# Nanobody substitutions against the chaperone NapD

The target is NapD from Alphaproteobacteria, a chaperone for periplasmic nitrate reductase. The site combines a helix, a neighbouring strand and the loop that follows it.

Target sequence: MPDPERAAAEPLGVISSLVVQARPERLAEIVDAIQARSDAEIAAMDPVGKLVVVLETASDRGLADATDALAALPGVLSVALVYHHSEPRAEGQAGLSPDWRAPR

Starting nanobody: QVQLQESGGGLVQPGGSLRLSCAASGRTDSIYFMGWFRQAPGKGREFVASILWSSGFTDYTDSVKGRFTISRDNAKNTMYLQMNNLKPEDTATYYCARLELWRPHPTEEDVDHWGQGTQVTVSS

Folding the sequences together gives this model.
Amino acid sequence: MPDPERAAAEPLGVISSLVVQARPERLAEIVDAIQARSDAEIAAMDPVGKLVVVLETASDRGLADATDALAALPGVLSVALVYHHSEPRAEGQAGLSPDWRAPR
Amino acid sequence: QVQLQESGGGLVQPGGSLRLSCAASGRTDSIYFMGWFRQAPGKGREFVASILWSSGFTDYTDSVKGRFTISRDNAKNTMYLQMNNLKPEDTATYYCARLELWRPHPTEEDVDHWGQGTQVTVSS
Repeated sequence: MPDPERAAAEPLGVISSLVVQARPERLAEIVDAIQARSDAEIAAMDPVGKLVVVLETASDRGLADATDALAALPGVLSVALVYHHSEPRAEGQAGLSPDWRAPR
Repeated sequence: QVQLQESGGGLVQPGGSLRLSCAASGRTDSIYFMGWFRQAPGKGREFVASILWSSGFTDYTDSVKGRFTISRDNAKNTMYLQMNNLKPEDTATYYCARLELWRPHPTEEDVDHWGQGTQVTVSS
């Protein structure tokens, strides 16, 4: 009999969008560092050092920790939270704010 | 102004391979995000692959993942597209492009400079 705790996928506590401002000469290293994280995706970037990063973390504490880690990367000038949504579990798409879907 | 010149297109049988090249000249200090688009007859130009020039970060449209590889040679200011396991649906004019902004699903509106195009035909 399968384990009854084999429930739906692990909950996604928090989906966030961040704007990262970075020195352009450090952009390659910053991109590599973001891509090394399992909780982050780059949604957009320009050549002058602006990046939009989407985070999926288990909690608000996880969001804060990831945000602090990004802000500490050499060449990052600022990190600003522009969208934040907490989901109880599941795939959580129906309730997302339209602004995190905005381009650019 | 940057100038982009594609080469390497041709006729190939299904399952075959081609390598496209895109030589950049002129104002090459402005090549940051480069990519390949393709256009089948009667359709718009669709994204194929992109590369961040400085780090080699790459992205691909789903239909070419695992078959195509984008790369670049900084010393030659040249971008490449290695196309393996070619299929008839890959038949198109392929364009080298400089992107103004990178994002995962770019459209031709994101391109600020185009090459002239090179024809790839996959047919038995």

Every structure and effect on binding described here is computed, not measured. Numbering runs sequentially along each chain and follows no antibody scheme.

Initially, the binder's CDR1 lies against target Met45 to Pro47, CDR2 faces the helix, and CDR3 follows the strand.

## Arginine in place of Pro104

With arginine in place of Pro104 in CDR3, the candidate ranks better. Proline rests against target Ala43, whereas arginine forms a salt bridge with target Glu41 and a backbone hydrogen bond with Ala43. Both the charge and the backbone NH, which proline lacks, may help. This becomes the best design so far.

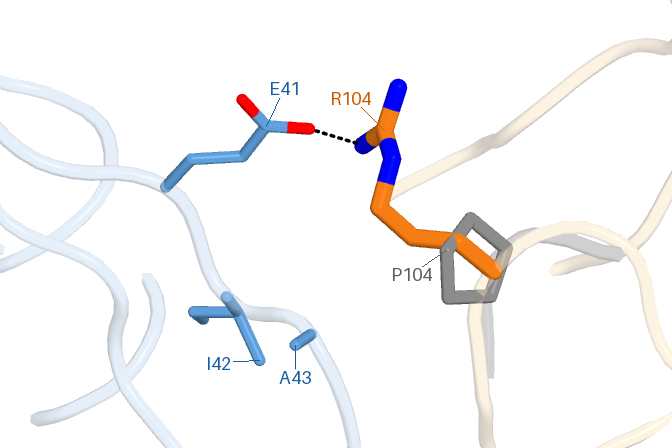
Arginine in place of Pro104 near target Glu41, Ile42 and Ala43, with the old side chain gray, the new one orange and target residues blue. Here and below, any dashes link polar atoms that lie close in one sampled model; the text goes by what most predictions agree on, which may be fewer bonds.

## Lysine in place of Ser55, arginine in place of Leu101, methionine in place of Arg104

Combining Lys55, Arg101 and Met104 makes a far poorer predicted binder. The old residues contact target Ala28, Asp46 and Glu41, respectively. The new complex cannot be modelled reliably, and no single substitution can be blamed.

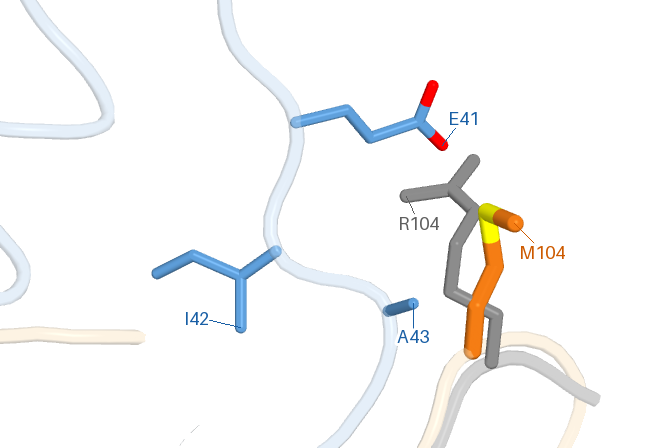
Methionine in place of Arg104, with target Glu41, Ile42 and Ala43.

## Proline in place of Leu101

Proline at CDR3 position 101 is predicted to be tolerated, without gain. Leucine lies against target Asp46, while proline only grazes it and Met45, suggesting that close contact here is dispensable. Leucine stays.

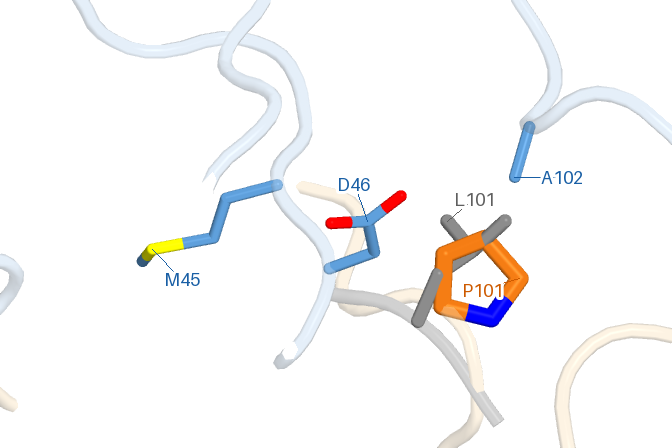
Proline in place of Leu101, with target Met45 and Asp46.

## Serine in place of Phe57

Computed binding goes down with serine at CDR2 position 57. Phenylalanine spans target Val31, Gln35 and Met45, bridging helix and strand. Serine offers a hydrogen bond to Gln35, which apparently cannot replace that nonpolar coverage.

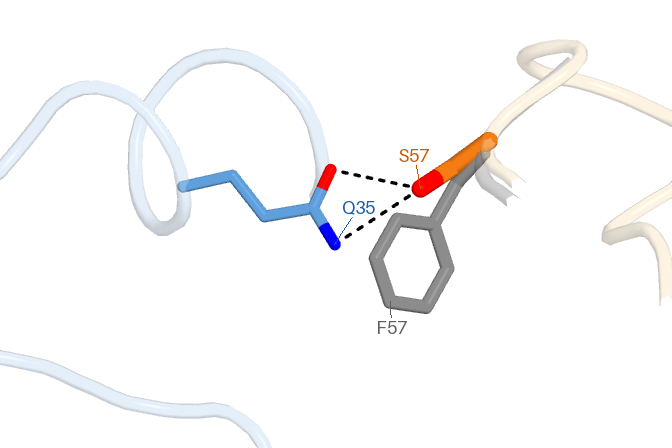
Serine in place of Phe57, with target Gln35.

## Arginine in place of Tyr32

The candidate with arginine at CDR1 position 32 ranks worse. Tyrosine sits against target Pro47, a common pairing of rings. The new placement is too uncertain to show what arginine does.

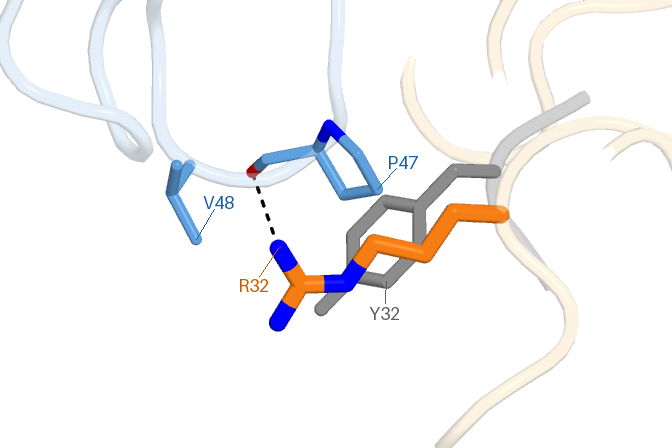
Arginine in place of Tyr32, with target Pro47 and Val48.

## Lysine in place of Tyr32

Lysine at the same position is predicted to weaken binding. It retains the contact with target Pro47, although binder Leu52 loses target Met45. Together with the arginine result, this suggests that positive charge is unwelcome here.

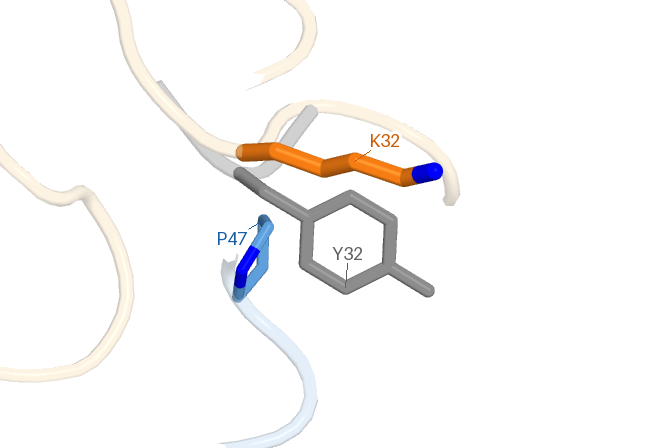
Lysine in place of Tyr32, with target Pro47.

## Isoleucine in place of Phe33

Isoleucine at CDR1 position 33 is predicted to be severely damaging. Phenylalanine covers target Met45, Asp46 and Pro47. A branched side chain may fit there less well than a flat ring, but no dependable model of the new complex confirms this.

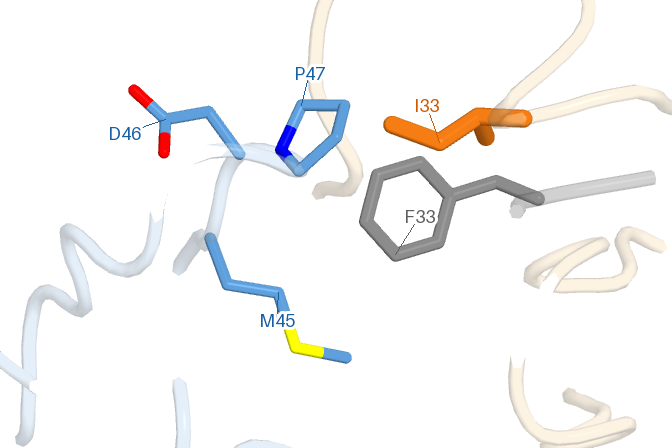
Isoleucine in place of Phe33, with target Met45, Asp46 and Pro47.

## Threonine in place of Ile31, glycine in place of Ser55, arginine in place of Glu100

With Thr31, Gly55 and Arg100 together, computed binding goes up. Binder position 31 has no consistent contact before or after, and position 100 still only brushes target Pro47. Glycine loosens the contact with target Ala28, while binder Leu52 shifts onto Ala28 from target Val31 and Met45.

Glycine may let CDR2 settle differently against the helix, but the substitutions cannot be credited separately. All three are carried forward in the best design so far.

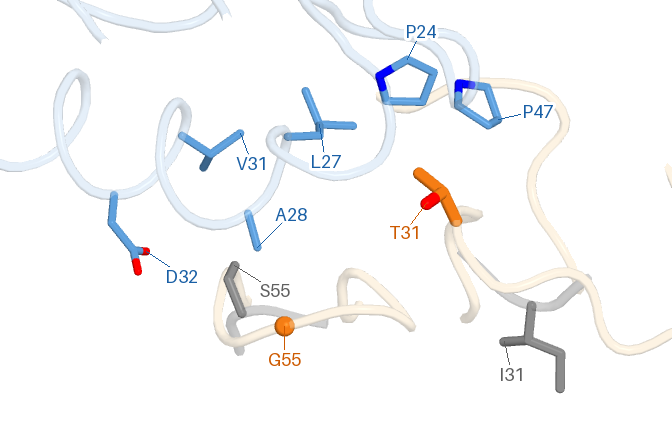
Glycine in place of Ser55 and threonine in place of Ile31, with target residues including Pro24, Ala28 and Pro47.

## Phenylalanine in place of Tyr32, histidine in place of Phe33, leucine in place of Phe57

The candidate carrying Phe32, His33 and Leu57 ranks worse. Phe32 reaches across target Met45 to Pro47, but His33 gives up the old ring's contacts with Met45 and Asp46. Leu57 keeps target Val31 and Gln35 while losing Met45. Poorer coverage of that methionine is one possible cause, though the effects are entangled.

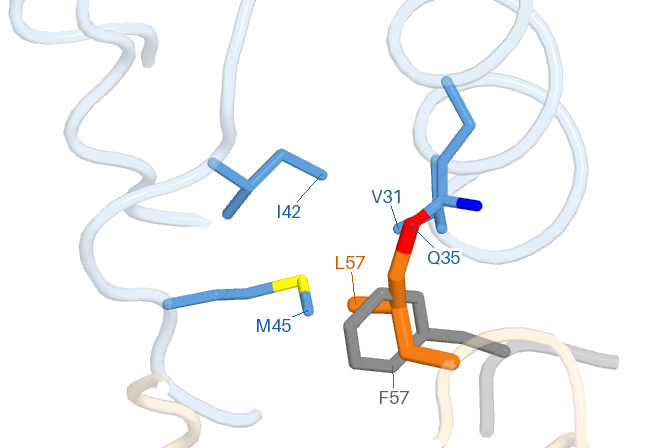
Leucine in place of Phe57, with target Val31, Gln35, Ile42 and Met45.

## Arginine in place of Gly55

Arginine at CDR2 position 55 gives a poorer predicted binder. Where glycine skims target Ala28, arginine lies against it and forms a salt bridge with target Asp32. These added contacts do not explain the decline. Perhaps the loop benefits from glycine's small size or flexibility.

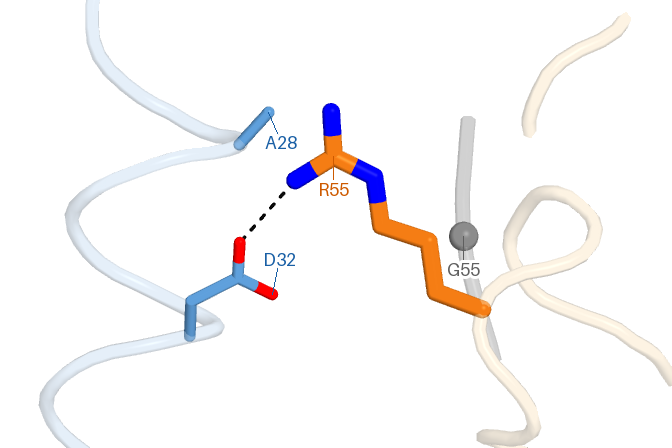
Arginine in place of Gly55, with target Ala28 and Asp32.

## Methionine in place of Phe33

Computed binding goes down sharply with methionine at binder position 33. It keeps phenylalanine's contacts with target Met45 and Asp46 and also reaches Pro47, while binder Leu52 moves from target Ala28 to Met45. Touching the same residues seems insufficient without the ring's rigid, flat shape.

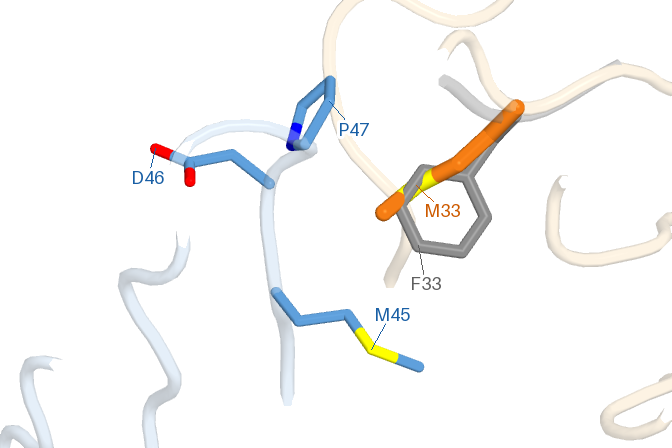
Methionine in place of Phe33, with target Met45, Asp46 and Pro47.

## Leucine in place of Arg104

With leucine at binder position 104, the candidate ranks about the same. The salt bridge disappears, but leucine touches target Glu41 and Ala43 and preserves the backbone hydrogen bond. Charge therefore looks optional here. Arginine is retained.

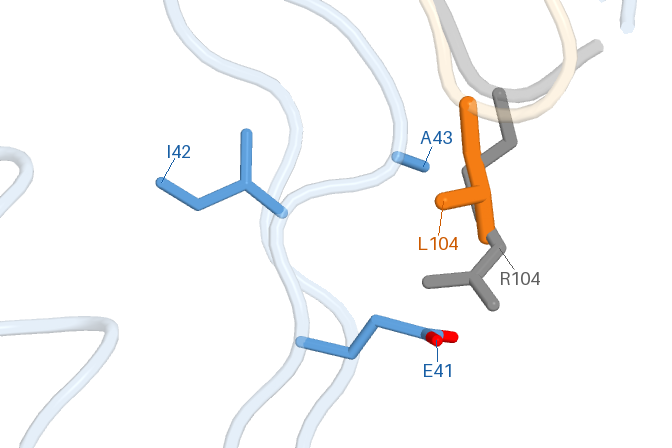
Leucine in place of Arg104, with target Glu41, Ile42 and Ala43.

## Glycine in place of Arg104

Glycine at this position is predicted to weaken binding. The backbone bond to target Ala43 survives, but contact with Glu41 is gone. Taken together, proline, arginine, leucine and glycine suggest a need for both a free backbone NH and a substantial side chain.

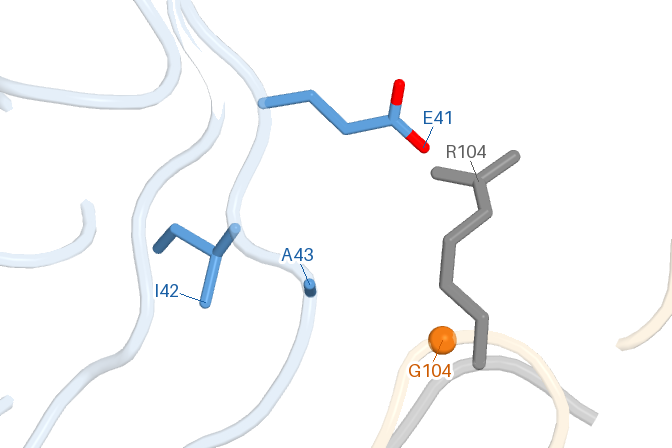
Glycine in place of Arg104, with target Glu41, Ile42 and Ala43.

## Valine in place of Leu52

Valine at CDR2 position 52 is predicted to be damaging. Leucine reaches target Ala28, whereas valine makes only a faint contact with target Met45. It is probably too short to reach the helix.

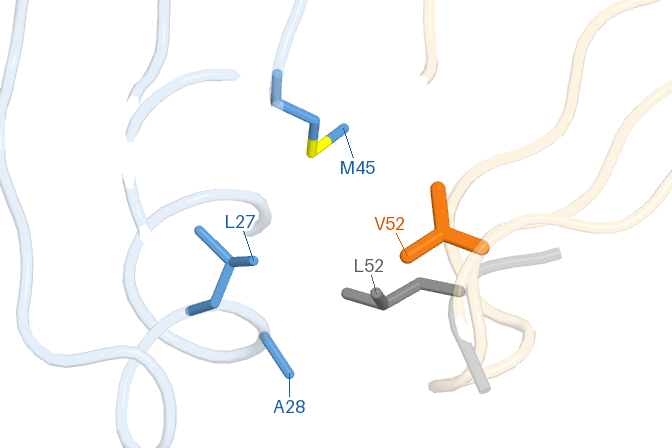
Valine in place of Leu52, with target Leu27, Ala28 and Met45.

## Leucine in place of Pro106

Leucine at CDR3 position 106 is predicted to strengthen binding. Neither residue consistently touches the target, so contacts offer no explanation, although removing proline could let the loop adjust. This candidate becomes the best design so far.

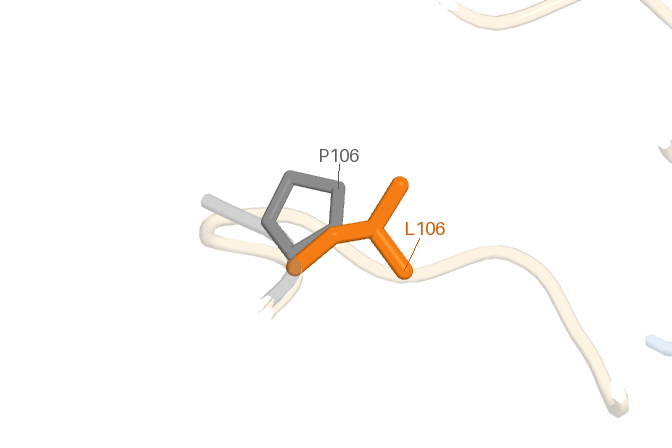
Leucine in place of Pro106, with no target residue near enough to draw.

## Asparagine in place of Tyr32

Computed binding is essentially unchanged with asparagine at binder position 32. Tyrosine by now only grazes target Pro47, and asparagine does likewise, so the ring seems to contribute little. The substitution is not kept.

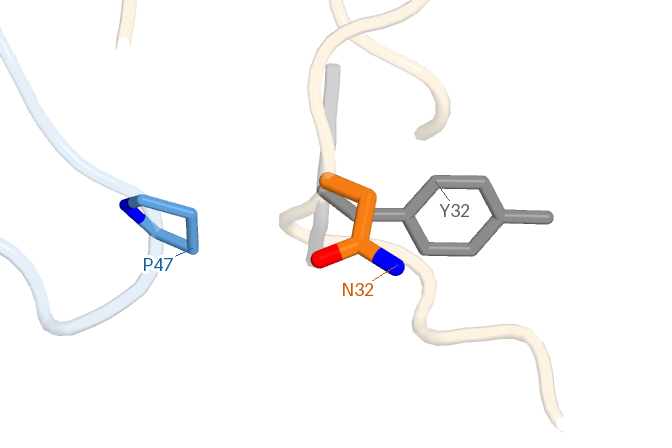
Asparagine in place of Tyr32, with target Pro47.

## Leucine in place of Tyr32

Leucine here is predicted to be tolerated, ranking about level with tyrosine. Even the light contact with target Pro47 fades, which supports a peripheral role for this position. Tyrosine stays.

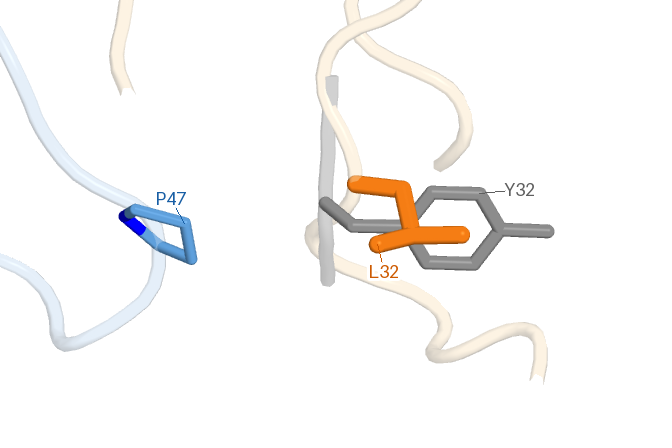
Leucine in place of Tyr32, with target Pro47.

## Leucine in place of Phe33

The candidate with leucine at binder position 33 ranks worse. Of the ring's partners, it keeps target Pro47 but loses Met45 and Asp46. Hydrophobicity alone again appears insufficient.

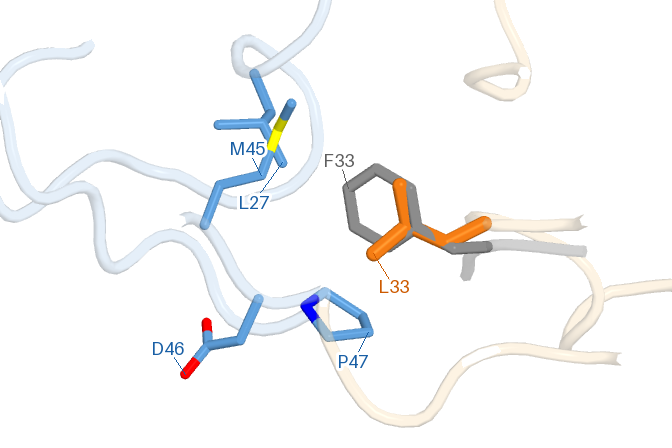
Leucine in place of Phe33, with target Leu27, Met45, Asp46 and Pro47.

## The final design and what NapD favors

The best design overall carries Thr31, Gly55, Arg100, Arg104 and Leu106. It ranks far better than the start, and its interface is predicted with confidence.

Final nanobody: QVQLQESGGGLVQPGGSLRLSCAASGRTDSTYFMGWFRQAPGKGREFVASILWSGGFTDYTDSVKGRFTISRDNAKNTMYLQMNNLKPEDTATYYCARLRLWRRHLTEEDVDHWGQGTQVTVSS

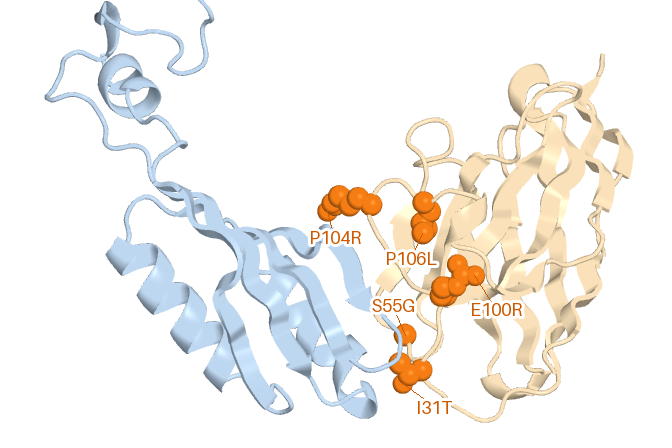
The final complex, with the target pale blue, the binder pale orange and side chains that differ from the start as orange spheres.

The predictions favor aromatic side chains around target Met45. Binder Phe33 covers it on the loop side, and Phe57 links it to the helix. Binder Trp102 contacts target Ile42, Ala44 and Met45 and bonds to the Met45 backbone, although no substitution tests its importance. Further along the strand, binder position 104 does best with a backbone bond to target Ala43 and a side chain that reaches Glu41, whether arginine or leucine.

At the helix, the favored arrangement has binder Leu52 against target Leu27 and Ala28, with glycine nearby at binder position 55. In the final model, binder Thr31 also hydrogen-bonds to the backbone of target Pro24. Away from direct contact, leucine is preferred to proline at binder position 106.

On the binder, the predictions argue against replacing either interface phenylalanine, shortening Leu52, putting glycine or proline at 104, or adding positive charge at 32 or 55, even where a new salt bridge can form.